# Editing a minibinder against a VapC toxin

The target is a VapC family toxin from a type II toxin-antitoxin system of Gaiella sp.

Target sequence: MIVVDTHAFLWWRDENRRLSRRAARAIETAGRVVLPTVCCYELATLERRRRIRLDRGVNAWIRAALAVQGVEPYPLTTEIAIEAGRIPDSFPGDPVDRIVYATAAVLRSKLVTCDQRITDHDPGRVIW

Starting binder, 64 residues: MSEAIKRFKELMKELEEKGLDDEEILKKLSEFVKKNDTPELREAYRRISRRFMKRRGYNIVLLN

Nothing here is measured in a lab: every structure and every effect of an edit is a computed prediction.

## 1. E43→R and L62→E

E43, in the binder's third helix, forms a salt bridge with target R25 and rests against E28. L62, in the binder's strand, only grazes the target. Against the parent sequence, here the starting binder, predicted binding is equivalent, so neither edit is kept.

R43 pairs with target E28 but sits near the like charge of R25, while E62 bonds to target W11 and R18. Gains and costs may cancel.

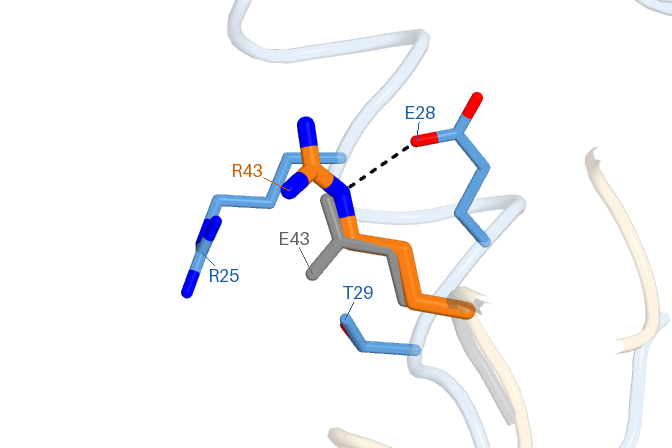
E43→R beside target R25, E28 and T29, with the old side chain gray, the new one orange and target residues blue. These views use one predicted model apiece and draw its polar contacts as dashes; the text counts only contacts that most of the models share.

## 2. R50→K

Binder R50, in the same helix, lies against target W12, R13 and E15, hydrogen bonds to the W12 backbone and forms salt bridges with E15 and E28. The predicted binding verdict is steady, and the parent sequence stays.

Lysine keeps the packing and the E28 bridge but loses the other two polar links, which suggests they are dispensable.

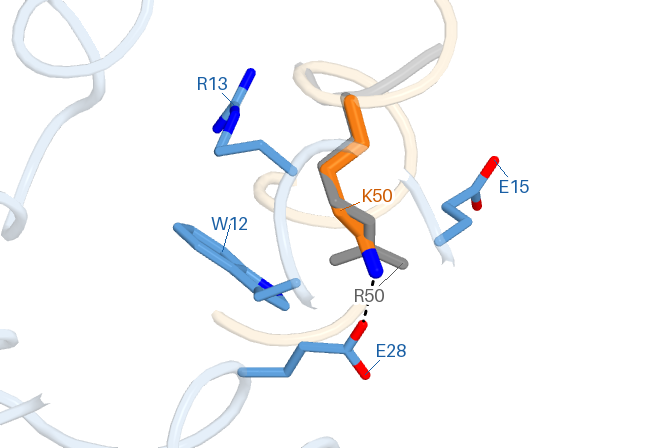
R50→K with target W12, R13, E15 and E28.

## 3. R50→E and L63→F

Binder R50 bridges two target glutamates, and L63, in the binder's tail, nestles against target R50, R51 and I52. This design should bind far less tightly than the parent sequence and is dropped.

No reliable pose emerges. A glutamate facing target E15 and E28 would plausibly be repelled, though the bulkier F63 could also contribute.

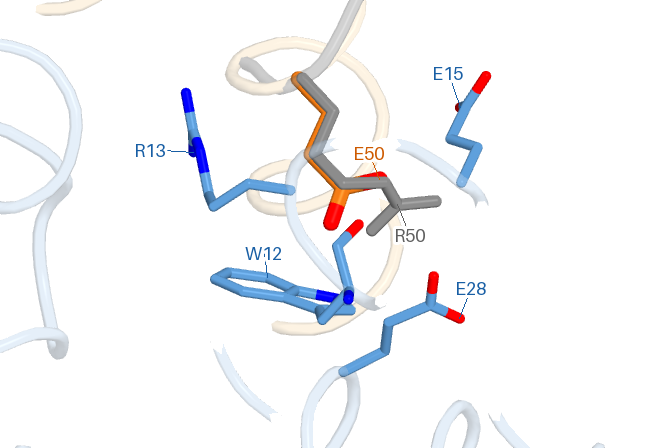
R50→E laid onto the earlier design's pose, with target W12, R13, E15 and E28.

## 4. R42→I and R50→Y

Binder R42, early in the third helix, hydrogen bonds to the target's T29 backbone and touches A30 and G31, while R50 covers target W12, R13 and E15. In the prediction, these edits appear to compromise binding, and both are discarded.

The pose is too uncertain to read. Isoleucine cannot make arginine's side-chain hydrogen bond, and tyrosine may fit poorly, but the two effects cannot be separated.

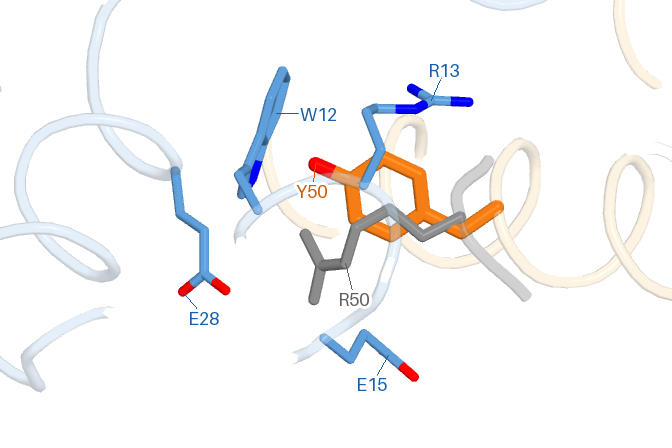
R50→Y with target W12, R13, E15 and E28.

## 5. N59→P

N59, in the loop leading into the binder's strand, shares a backbone hydrogen bond with target D55. Compared with the parent sequence, predicted binding is worse, so asparagine stays.

The model finds no dependable pose. Proline lacks an amide hydrogen and restricts the backbone, so it probably disturbs the pairing with the target.

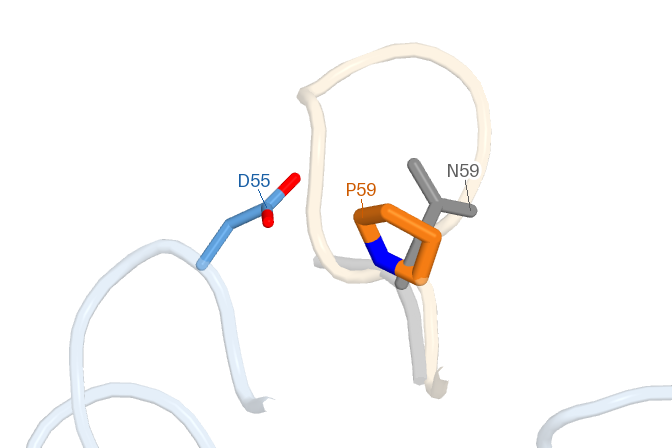
N59→P with target D55.

## 6. R46→K and M53→V

In the binder's third helix, R46 rests on target W12 and E28 and bonds to the backbone of I27, E28 and A30. Binder M53 touches target A64. The computed verdict is that binding worsens greatly, and the edits are dropped.

Without a trustworthy pose, the cause is unclear. Lysine offers fewer hydrogen bond donors, and β-branched valine is a poor helix former.

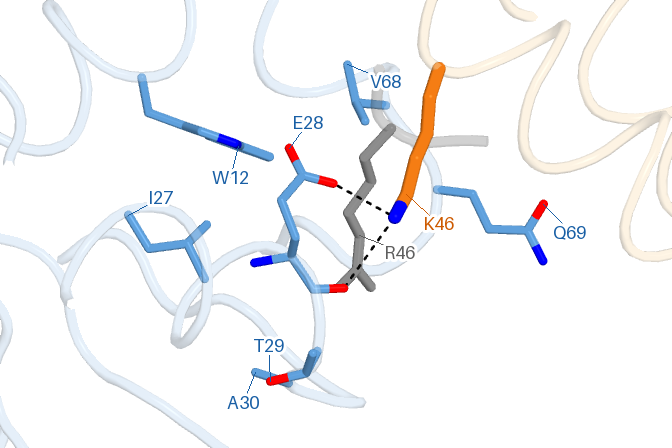
R46→K with target W12, I27, E28, T29, A30, V68 and Q69.

## 7. Y58→N and I60→F

Binder Y58, in the loop, lies across target R56, A60, W61 and A64. I60, in the strand, contacts target L10, D14 and L54. This design should bind about as well as the parent sequence, which stays in place.

N58 covers less surface but hydrogen bonds with target R13, R56 and W61, and F60 reaches additionally to target I52 and W61. These gains may offset the lost tyrosine ring.

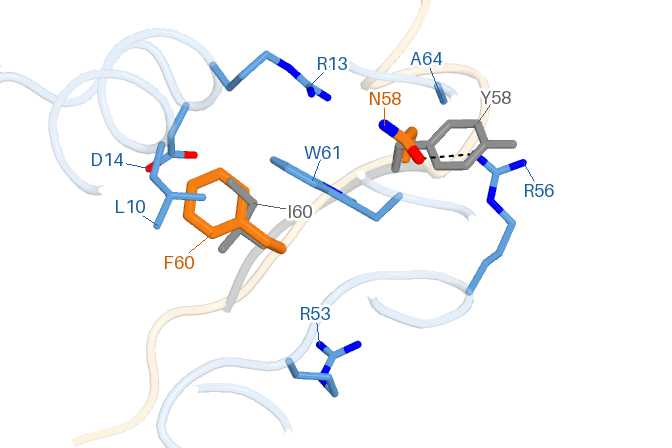
Y58→N and I60→F with target L10, R13, D14, R53, R56, W61 and A64.

## 8. Y58→D

This edit alone replaces the binder ring that spans target R56, A60, W61 and A64. As modelled, it appears to weaken binding and is not kept.

D58 forms a salt bridge with target R56 but loses the other three residues. A charge pair apparently cannot make up for leaving this largely nonpolar patch.

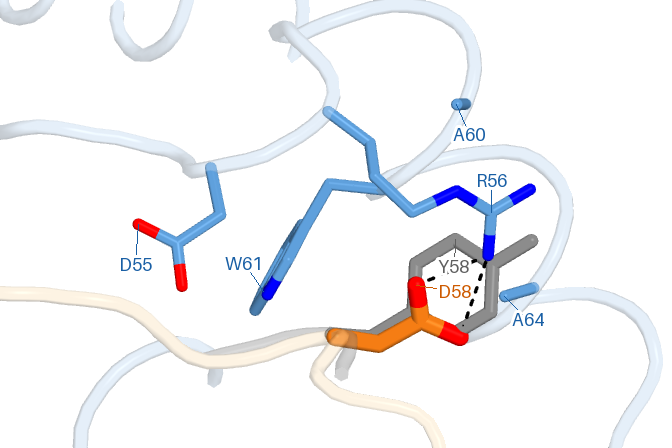
Y58→D with target D55, R56, A60, W61 and A64.

## 9. I60→A and V61→E

In the binder's strand, I60 touches target L10, D14 and L54, and V61 pairs with the backbone of target R53. Predicted binding is better than for the parent sequence, and both edits carry forward.

E61 keeps the backbone pairing and adds a salt bridge to target R53. A60 sits against target D14 and W61, and binder K54 and N59 gain polar contacts. The new charge pair may help, as may a closer fit around alanine.

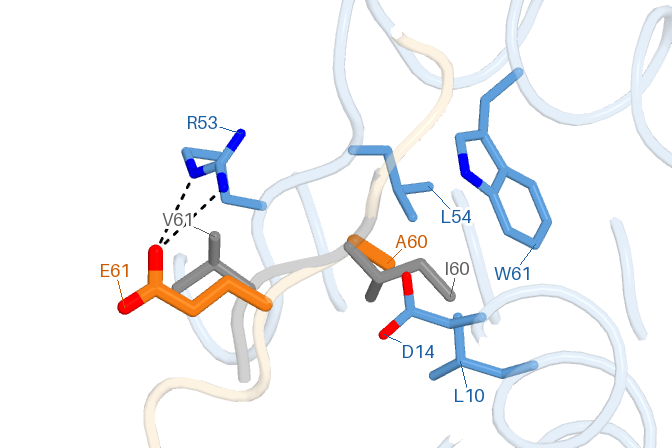
I60→A and V61→E with target L10, D14, R53, L54 and W61.

## 10. K54→A and E61→I

Binder K54, late in the third helix, forms a salt bridge with target D14, bonds to its backbone and touches E15. Binder E61 bridges to target R53. The verdict on predicted binding is a decline, so both charged residues stay.

A54 makes no lasting contact, and I61 keeps only the backbone pairing and packing. Losing two salt bridges is the likely cost, though their shares are unknown.

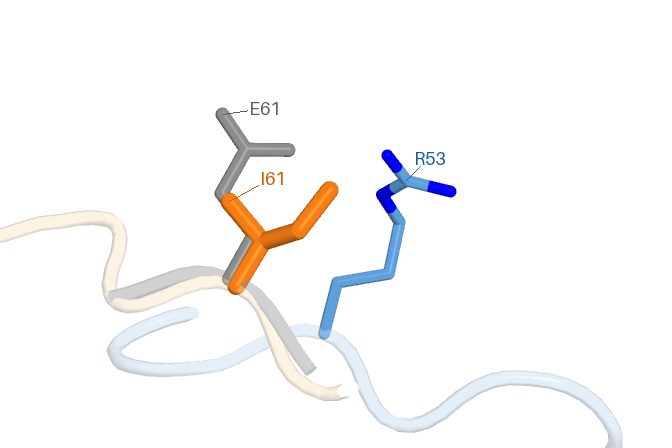
E61→I with target R53.

## 11. E43→R and R46→K

Binder E43 pairs with target R25 but lies near the like-charged E28. Binder R46 bonds to the target backbone at I27, E28 and A30. This design should bind more tightly than the parent sequence, and it takes over that role.

R43 trades the R25 bridge for one with target E28, and K46 keeps two of the three backbone partners. Neither edit helped in its earlier pairing, so partners or background evidently matter. The result also hints that valine caused the trouble in design 6.

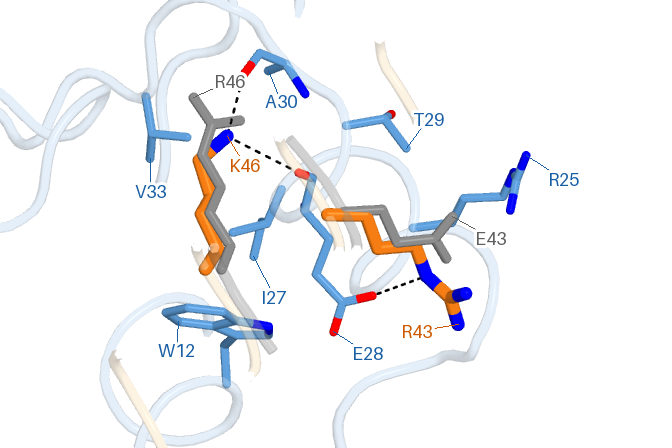
R46→K and E43→R with target W12, R25, I27, E28, T29, A30 and V33.

## 12. R47→Y and K54→N

Along the binder's third helix, R47 now forms a salt bridge with target E28, and K54 forms one with E15. By the prediction, these edits appear to compromise binding severely, and neither is kept.

Y47 has no stable partner, and N54 hydrogen bonds to target R13 instead. Removing two positive charges from opposite an acidic surface probably explains the loss.

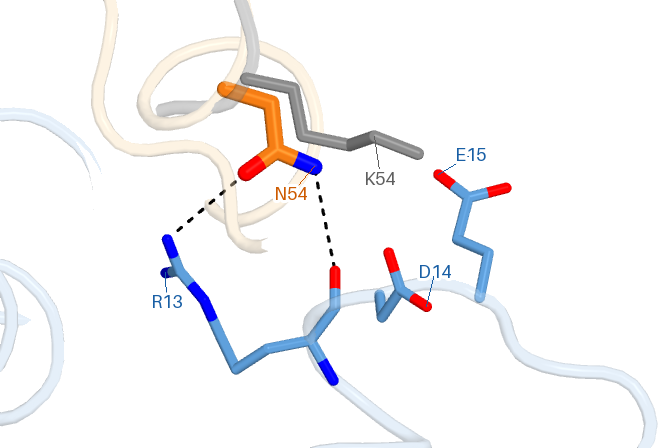
K54→N with target R13, D14 and E15.

## 13. R50→I

Binder R50 still packs against target W12, R13 and E15, with salt bridges to E15 and E28. Relative to the parent sequence, computed binding is better, and I50 is carried forward.

Isoleucine keeps the packing with none of the polar links, while binder Y45 and K46 regain hydrogen bonds to the target backbone. A compact nonpolar group seems to suit target W12. With binder R43, R47 and K54 already serving the glutamates, charge here may be redundant.

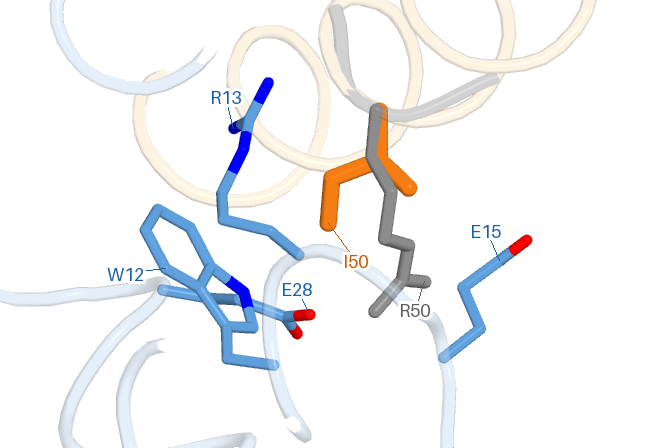
R50→I with target W12, R13, E15 and E28.

## 14. R42→P and Y45→F

Binder R42 bonds to the target's T29 backbone and touches A30 and G31. One turn along, Y45 rests on target V68 and Q69 and bonds to the Q69 backbone. The modelled verdict is weaker binding, and the parent sequence stands.

P42 loses steady contact, and F45 keeps the packing but has no hydroxyl for the hydrogen bond. Binder P39 and R43 also lose contacts, so proline may be distorting the start of the helix.

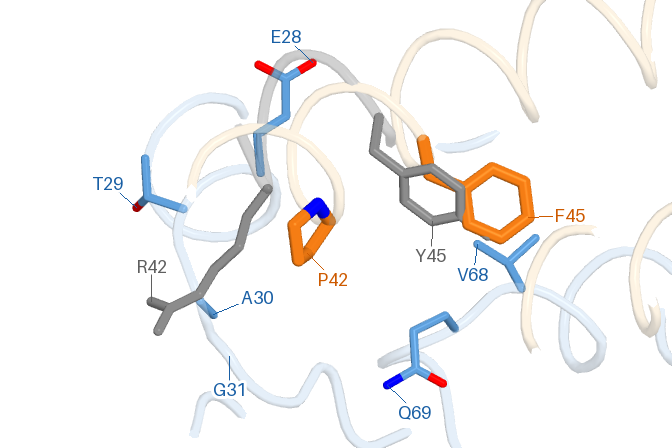
Y45→F and R42→P with target E28, T29, A30, G31, V68 and Q69.

## 15. S30→N and L63→Q

S30, in the binder's second helix, touches target Q69, and L63 in the tail lies along target R50 through R53. This design should bind less tightly than the parent sequence and is set aside.

N30 still touches target Q69, but Q63 retains only target R51. Lost nonpolar packing in the tail is the likelier cause, although it is not tested alone.

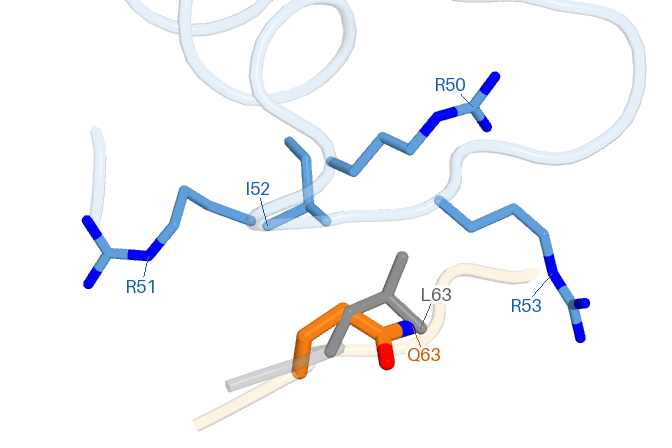
L63→Q with target R50, R51, I52 and R53.

## 16. R42→F and Y58→H

Binder R42 holds the target's T29 backbone, while Y58 covers target R56, A60, W61 and A64 and hydrogen bonds with R56 and W61. In the model, the pair appears to weaken binding greatly, so it is dropped.

F42 packs as before without the hydrogen bond. H58 loses both its hydrogen bonds and its contact with target W61. Loosening two distant anchors at once may account for the size of the drop.

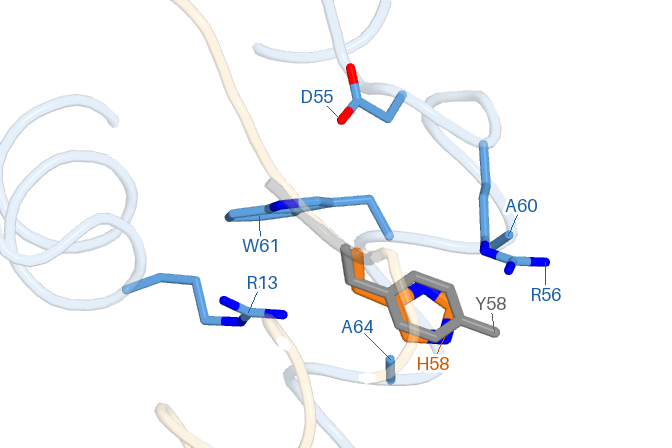
Y58→H with target R13, D55, R56, A60, W61 and A64.

## 17. Y58→W and N64→W

Binder Y58 spans the patch around target W61, whereas the terminal N64 only brushes target R50 and R51. Predicted binding is equivalent to that of the parent sequence, which is retained.

W58 covers the same four residues as tyrosine, and W64 adds packing on target H7, R51 and I52. Binder K46, S49 and M53 each lose a contact, perhaps offsetting the added surface.

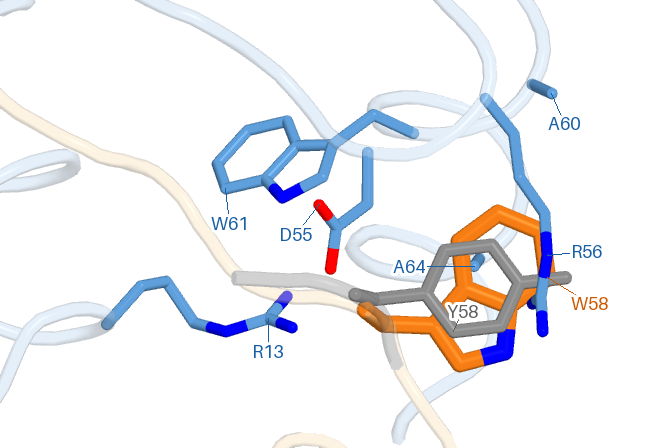
Y58→W with target R13, D55, R56, A60, W61 and A64.

## 18. G57→Y and A60→E

G57, just past the binder's third helix, hardly meets target D55 and R56. Binder A60 sits against target D14 and W61. The predicted verdict is much weaker binding, and both edits are discarded.

No convincing pose is found. Glutamate would face the like charge of target D14, and the turn may need glycine's flexibility, so either edit could be responsible.

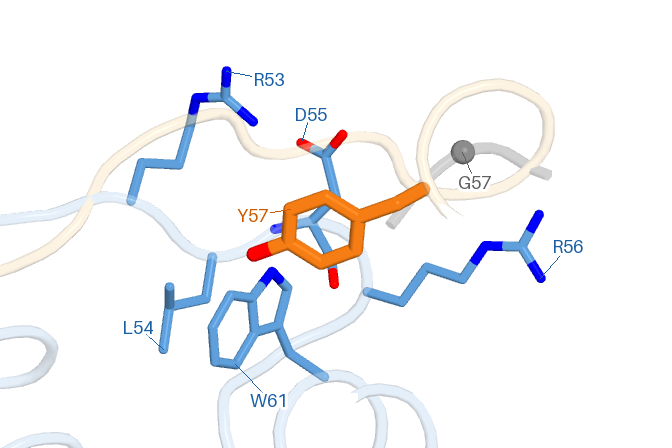
G57→Y laid onto the earlier design's pose, with target R53, L54, D55, R56 and W61.

## 19. M53→S and L62→I

Binder M53, in the third helix, packs against target W61, A64 and A65, and L62 in the strand touches target R18. This design should bind more tightly than the parent sequence, and both edits are kept.

S53 exchanges that packing for a hydrogen bond to target R13, while I62 makes only glancing contacts. The new bond or isoleucine's preference for strands may help, but the contacts do not clearly explain the gain.

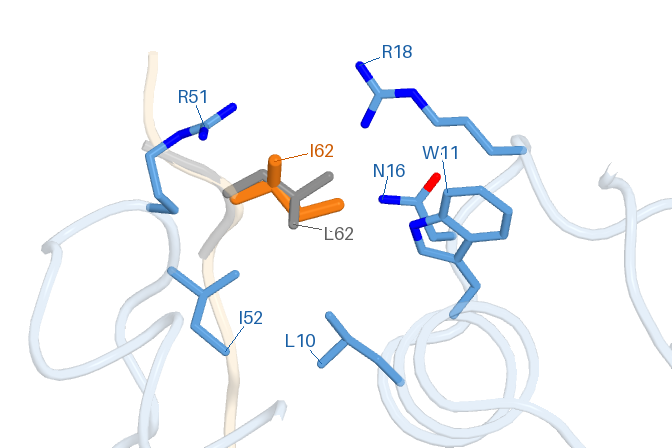
L62→I with target L10, W11, N16, R18, R51 and I52.

## What this target wants

The best design comes from step 19 and carries E43→R, R46→K, R50→I, M53→S, I60→A, V61→E and L62→I. It has a confidently modelled interface and is predicted to bind far better than the starting binder.

Final sequence: MSEAIKRFKELMKELEEKGLDDEEILKKLSEFVKKNDTPELRRAYKRISIRFSKRRGYNAEILN

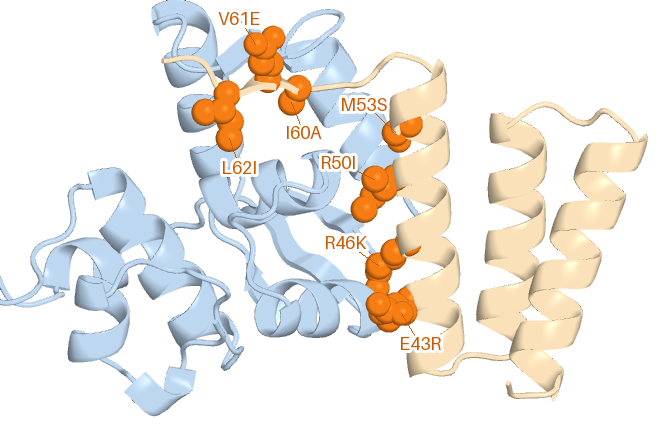
The final complex, with the target pale blue, the binder pale orange and side chains that differ from the start as orange spheres.

Along the binder's third helix, the predictions favor positive side chains at 43, 47 and 54, facing target E28 and E15, and hydrogen bond donors at 42, 45 and 46 that reach the target backbone. Position 50 does best with a compact nonpolar residue against target W12, and a small polar residue at 53 can reach target R13.

In the binder's loop, strand and tail, they favor tyrosine or tryptophan at 58 over target W61, a backbone at 59 free to pair with target D55, alanine at 60, an acid at 61 opposite target R53, and leucine at 63.

Designs fare worse in the predictions with proline at binder position 59, aspartate at 58, acids at 50 or 60, or the loss of R42, K54 or L63. Only the first two are tested alone, so the other warnings are less certain.